A minibinder for an SCPU domain-containing protein

The target was an SCPU domain-containing protein from Xanthomonadaceae.

Target sequence: MNAHHTPAIGTAVGLRHRCRGSVRMSGLRLGAWLLAVGGLVPALPAQAASDPVCRVDISGAQIAFGTYDPLSSLPLDAAGAIDVVCDKNNVVVRVELDRGDGGSYLPRQMRSGAQTLAYNLYVDSARSSVFGDGAGGTQAGMGITSAIGGGEFRARVPVYGRIAPGLDAAFGSYSDHINVTVAF

Starting binder sequence: MYRYFKTKEGEVAAVENENGIAYIGPPAPEEDLEEVSEEEFFRLLAEYLRRRGARELFFRIDI

Folding the sequences together gives this model.
Amino acid sequence: MNAHHTPAIGTAVGLRHRCRGSVRMSGLRLGAWLLAVGGLVPALPAQAASDPVCRVDISGAQIAFGTYDPLSSLPLDAAGAIDVVCDKNNVVVRVELDRGDGGSYLPRQMRSGAQTLAYNLYVDSARSSVFGDGAGGTQAGMGITSAIGGGEFRARVPVYGRIAPGLDAAFGSYSDHINVTVAF
Amino acid sequence: MYRYFKTKEGEVAAVENENGIAYIGPPAPEEDLEEVSEEEFFRLLAEYLRRRGARELFFRIDI
Repeated sequence: MNAHHTPAIGTAVGLRHRCRGSVRMSGLRLGAWLLAVGGLVPALPAQAASDPVCRVDISGAQIAFGTYDPLSSLPLDAAGAIDVVCDKNNVVVRVELDRGDGGSYLPRQMRSGAQTLAYNLYVDSARSSVFGDGAGGTQAGMGITSAIGGGEFRARVPVYGRIAPGLDAAFGSYSDHINVTVAF
Repeated sequence: MYRYFKTKEGEVAAVENENGIAYIGPPAPEEDLEEVSEEEFFRLLAEYLRRRGARELFFRIDI
């Protein structure tokens, strides 16, 4: 008779219903294989549950501005999203965008050959915070997964774009390339 | 609209929106949560992810 059947306890605190389950599983990707060695099968040490496994769905990530009319007094806006789909709920993801080919966040530039057209990408729909990596006057994006069915959980991180009105845009087809980092 | 929280010990802790609260790491008792600005939360989150060795995915999008 050991006292180990004393119910656990303070621990229960972390079990508030809304706690994320500990994110874990057998993997362990890393060492998981346990190098193991030998032995066989040792039960893994009391590791936390496995880390989440996520992938990116970029089907909505294209930001297409359409045709820019330099004579319009209105900005040209576009939007898209980066979707991160994971096997666990309540996964917090951080998203960073780089400066693009023009090398600057303030502003970013699309190019058509040697011609440039200033634009930017924002974390918010009001387009007040430049979406970058958190440095240089920019802000990173964030998302948290929620259920979408089928055992999958999605964090949708919106991306808002704007080309200001009245820019001197030479004729051409403009584009840029943005490297994205998602950390989870 | 999100609300952001850290623990009294200064660790990134939780994010709350209209659907509820999501904890980062082990859940903390409500009395240990302190609300912080979005800027401070993102700094703490970045540090937490770095210490934990968070996984990163890299890809490119075209504009």

All structures and binding effects described here were computed rather than measured.

The first mutant was Y23F/E56R/I63L. Binder Y23 grazed target N90, and E56 lay against target T181 and A183. I63, ending the binder's C-terminal strand, sat in a pocket lined by target I63, F65, Y119, L121 and I178. Judged against the starting design, the mutant conferred about the same predicted binding and was not kept. R56 held the same neighbors, F23 made no lasting contact, and L63 lost target F65 and L121 in a shifted pose, suggesting some latitude among hydrophobic residues there.

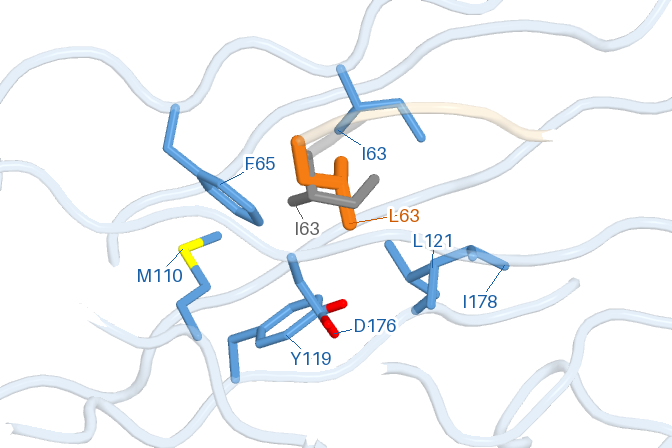
Binder I63L among target I63, F65, Y119, L121 and I178, with the old side chain gray, the new one orange and target residues blue. Only one of the repeated predictions is pictured each time, with dashes for its possible hydrogen bonds; the description keeps to bonds found in a majority of the models.

In A46R/I63V, the binder's helical A46 had only brushed target R94, while its I63 occupied the pocket. With both substitutions in place, modelled binding was about the same, and the starting design remained the running best. The pose shifted, and R46 formed a salt bridge with target E96 but approached the like-charged target R94. The smaller V63 lost target L121 and I178, so a gain and a loss may have cancelled.

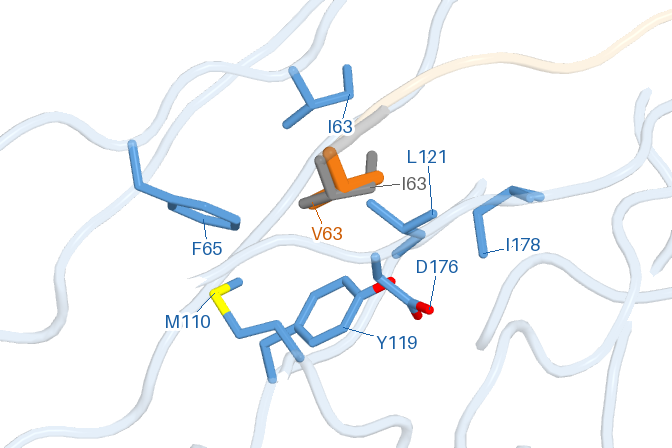
Binder I63V among target F65, Y119, L121 and I178.

F42L/D62E replaced a helix phenylalanine resting on target A140, G141 and M142, and a strand aspartate skimming target D176, H177 and nearby residues. Where these substitutions were made, predicted affinity climbed sharply, giving a new running best. L42 lay against target Q139 and M142, and E62 against target S175 and H177. Elsewhere, binder Y2 gained target I144, and binder L45 traded target V92 for R94. Leucine may have seated the helix better, and glutamate offered more reach, but their contributions could not be separated.

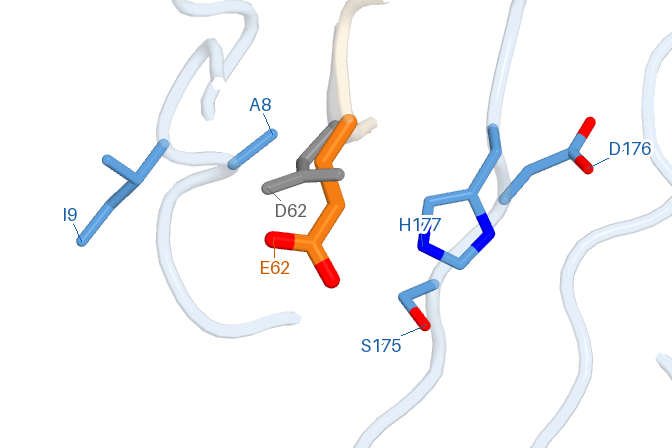
Binder D62E beside target S175, D176 and H177.

I21M/F58P altered two strand residues, I21 at the edge of target N90 and F58 against target R16 and T181. This sequence was predicted to bind more tightly and was carried forward. M21 remained marginal and P58 only grazed target V180 and T181, although binder F59 regained target V182. Proline may have restrained the backbone usefully, but the contacts did not clearly explain the gain.

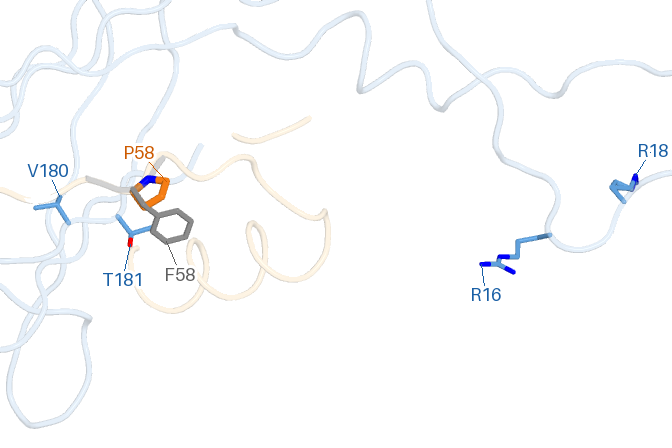
Binder F58P near target R16, V180 and T181.

Y2R/R55K/I63D changed the loop tyrosine on target M142 and I144, the arginine whose backbone paired with target F184, and the pocket isoleucine. Put simply, the binder was expected to stick far less tightly, and the mutant was dropped. It adopted a different pose, where R2 touched target I144 but K55 and D63 had no stable partners. The cost of putting a carboxylate in a hydrophobic pocket was one plausible cause.

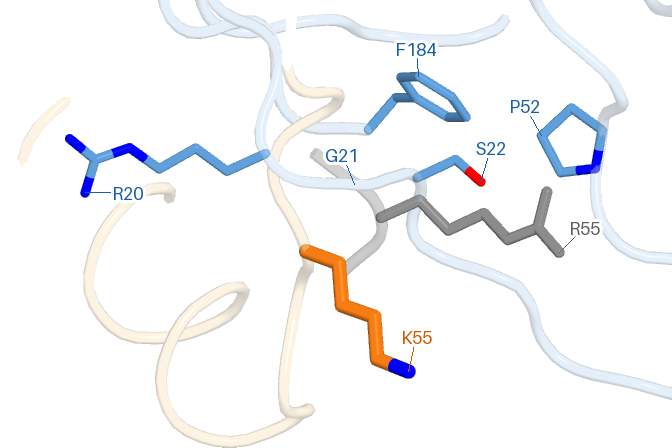
Binder R55K near target P52 and F184.

In I24V/A46R/L49N, strand residue I24 had touched target V92, A46 target R94, and helix residue L49 target R94, A183 and F184. Judged against the running best, the trio conferred improved computed binding, and all three were kept. V24 retained its contact, N49 largely withdrew, and R46 lay along target R94 while bridging to E96. That salt bridge may have helped, although it had brought no net gain alongside I63V.

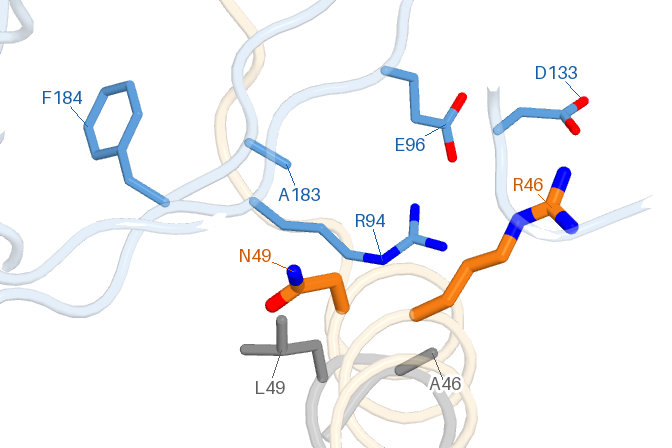
Binder L49N and A46R near target R94, E96, A183 and F184.

V15T/E30D involved a strand valine against target M142 and I144 and a loop glutamate with no regular target partner. With the pair in place, predicted binding was far weaker than for the running best, which stood. No reliable complex emerged. Threonine resembles valine in shape, so a hydroxyl on a nonpolar patch was the likelier cause.

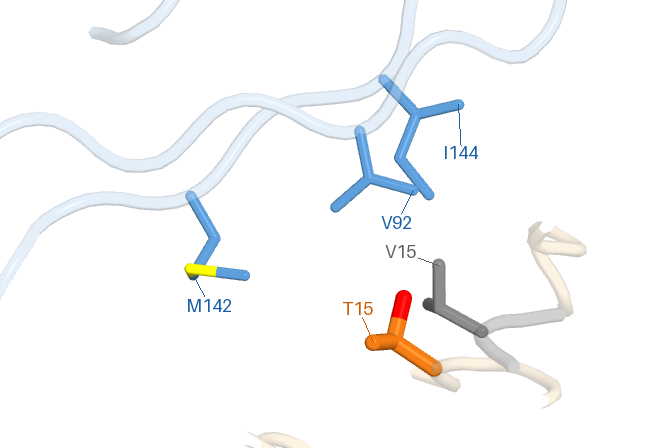
Binder V15T beside target V92, M142 and I144.

E16D/R60V/I63V changed E16, which had no lasting target contact, R60, which lay on target H177, and the pocket isoleucine. Here modelled affinity fell steeply, and the mutant was set aside. The binder could not be placed with confidence. Since V63 had been tolerated in an earlier background, suspicion fell on the other two substitutions or on the combination.

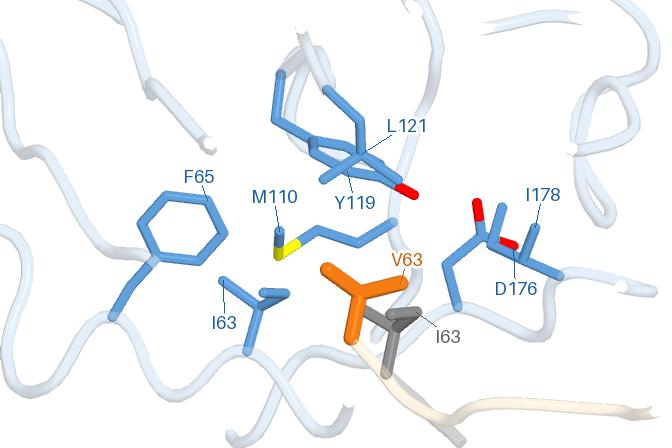
Binder I63V with target I63, F65, Y119 and L121.

In Y4F/N49L/F59L, Y4 had rested on target M142, N49 had grazed target R94 and A183, and F59 had nestled among target V56, I58, I82, V180 and V182. The sequence was predicted to bind with roughly unchanged tightness and was not adopted. F4 kept its contact and L49 reached target A183 and F184. In a shifted pose, L59 moved to target A61, Q62, I178 and V180, switching its backbone pairing from V180 to I178. The strand had apparently found a comparable alternative register.

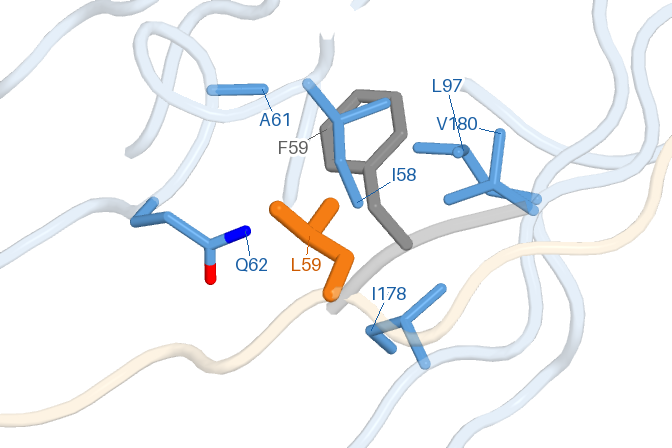
Binder F59L near target A61, Q62, I178 and V180, with the old binder laid onto the new pose.

R46E/R60I removed the arginine bridging to target E96 and the one resting on target H177. The pair was expected to make the binder stick less tightly and was rejected. E46 still touched target R94 but faced the like charge of E96, while I60 only skimmed the target strand. Charge repulsion, lost packing or both could have accounted for the decline.

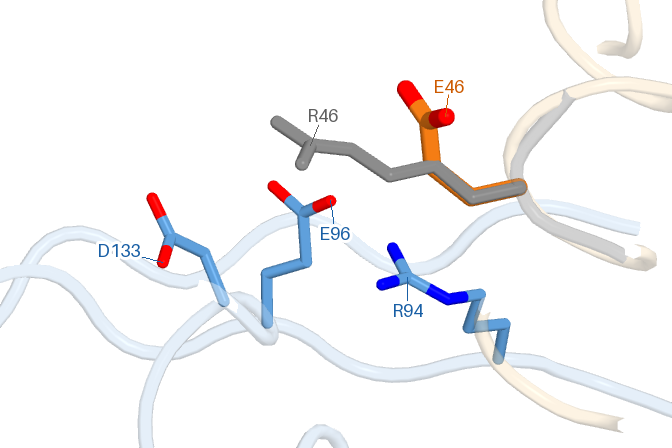
Binder R46E beside target R94, E96 and D133.

Y2R/N17F altered two loop residues, Y2 on target M142 and I144 and N17 at the fringe of target I144. Judged against the running best, it conferred greatly diminished predicted binding and was discarded. No dependable pose was found. Both mutants containing Y2R had fared badly, hinting that this nonpolar patch preferred an aromatic ring to a charge, though neither isolated the substitution.

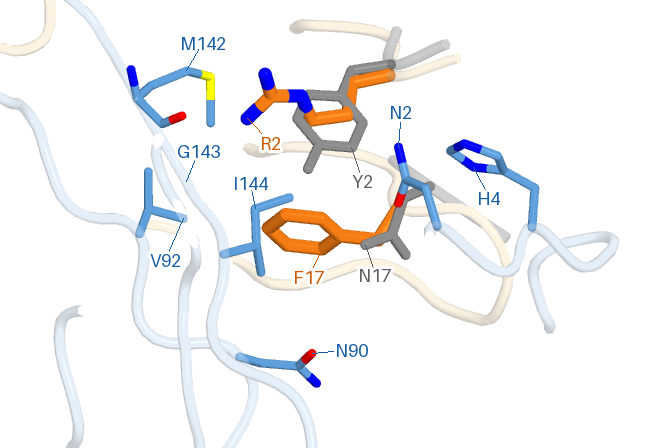
Binder Y2R and N17F near target M142 and I144, with the mutant laid onto the earlier design's pose.

In L45R/R60I, the helix leucine had leaned on target R94 and the strand arginine on target H177. With these substitutions in place, computed binding was much weaker, leaving the running best unchanged. The complex was too uncertain to show new contacts. R45 would probably have put a positive charge against target R94, but R60I may have shared the blame.

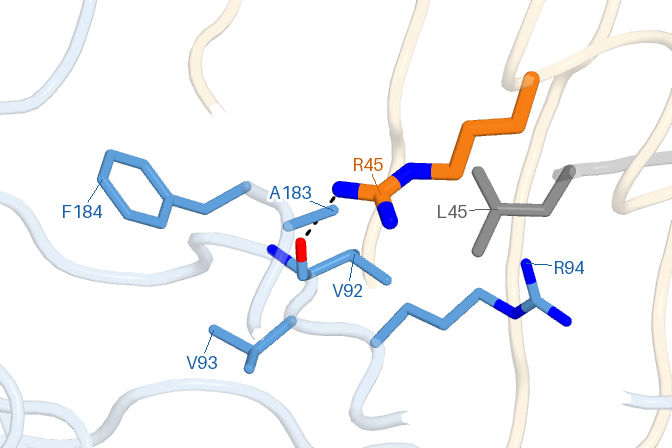
Binder L45R near target V92, R94 and F184.

L42I/R52Y/P58R changed L42, which touched target M142 and made a backbone hydrogen bond to target R94, along with R52, hydrogen-bonded to the backbone of target F184, and P58, just within reach of target V180 and T181. Predicted affinity dropped sharply, and none was kept. Without a credible pose the cause stayed open. Candidates included a beta-branched residue in the helix, a lost hydrogen bond and the loss of proline's restraint.

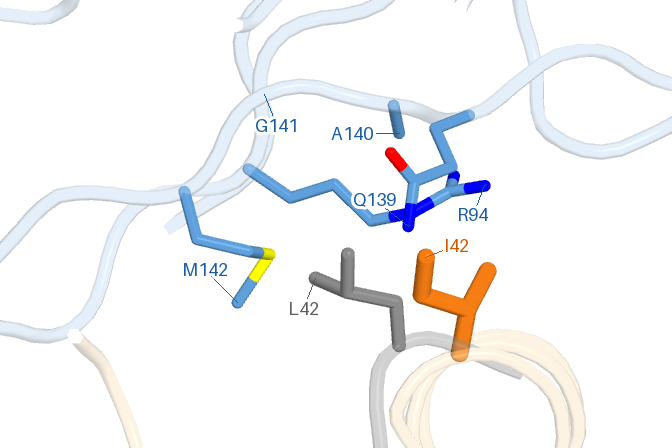
Binder L42I beside target R94, Q139 and M142.

In Y23E/L45D, Y23 had no persistent target contact and L45 lay against target R94. The sequence was modelled as binding far more loosely and was abandoned. D45 formed a salt bridge with target R94 and E23 met target L15, but in the shifted pose binder V15 lost target M142 and binder E38 lost its hydrogen bond to target Q139. Both charges at position 45 had now accompanied large losses, suggesting that nonpolar packing mattered more there than ion pairing.

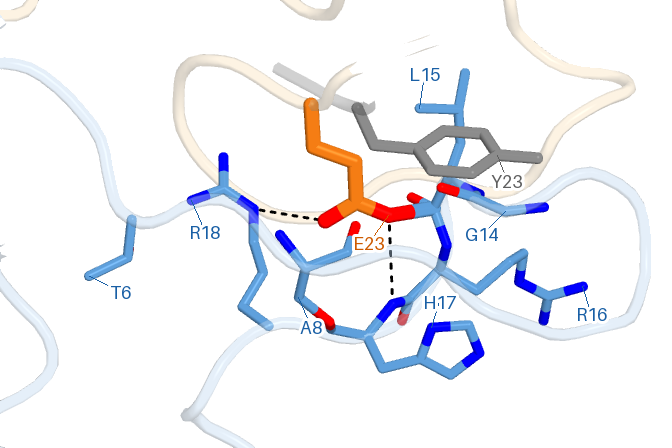
Binder Y23E near target L15, R16 and H17.

A54T/E56Q replaced a loop alanine brushing target F184 and the strand glutamate on target T181 and A183. Put simply, the binder was predicted to stick far less tightly, and the running best stood. No trustworthy pose resulted, and the earlier contacts did not explain so large an effect from such modest changes.

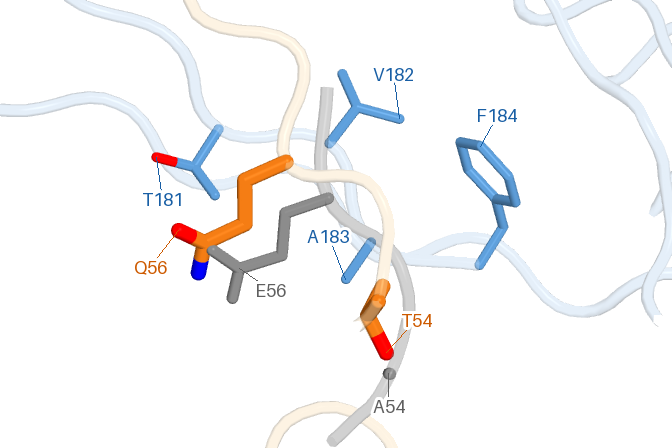
Binder E56Q and A54T beside target T181, A183 and F184.

A22M/R52P changed a strand alanine against target N90 and I144 and the helix arginine bonded to the backbone of target F184. Judged against the running best, it conferred diminished predicted binding and was not kept. The pose shifted, M22 met target G143 and I144, and binder V15 and V24 lost target M142 and V92, respectively. P52 made no lasting contact. Methionine may have crowded the sheet, while proline could not donate the hydrogen bond and may have disturbed the helix.

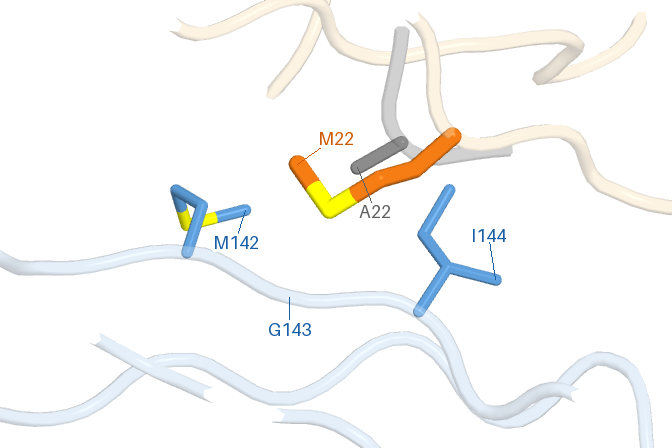
Binder A22M near target M142, G143 and I144, with the old binder laid onto the new pose.

The best design overall carried I21M/I24V/F42L/A46R/L49N/F58P/D62E. It was predicted to bind far better than the start, with a confidently modelled interface.

Final binder sequence: MYRYFKTKEGEVAAVENENGMAYVGPPAPEEDLEEVSEEEFLRLLREYNRRRGARELPFRIEI

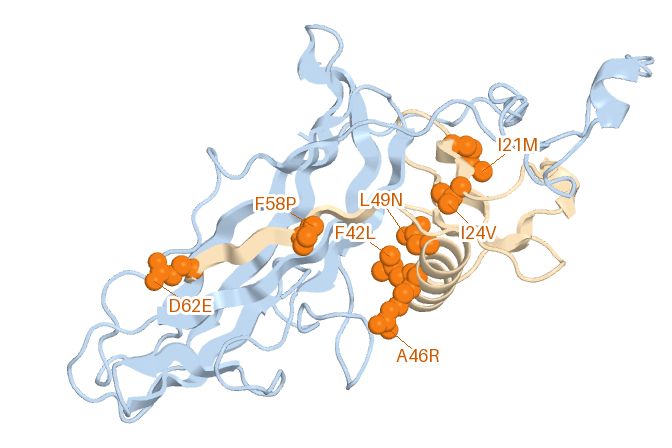
The whole final complex, with the target pale blue, the binder pale orange and side chains differing from the start as orange spheres.

The predictions favored a binder whose C-terminal strand paired with target D176 through F184, using the backbones of binder R55, L57, F59, I61 and I63. The last four offered hydrophobic side chains to the target's core. Mutants with leucine or valine at binder position 63, or leucine at 59, held level with shifted poses. Between these anchors, the best design had E56, P58, R60 and E62, the last two laying long side chains on target H177.

Beyond that strand, the predictions favored aromatic or compact nonpolar residues at binder positions 2, 4, 15, 22 and 24, covering target V92, M142 and I144. On the binder helix they favored leucines at 42 and 45, an arginine at 46 to meet target E96, and an arginine at 52 to reach the backbone of target F184. They disfavored mutants with a charge at binder position 2, 45 or 63, a hydroxyl at 15 or an acid at 46, as well as those replacing R52 or R60 or carrying A54T/E56Q. Because every mutant combined substitutions, each single-position preference remained an inference.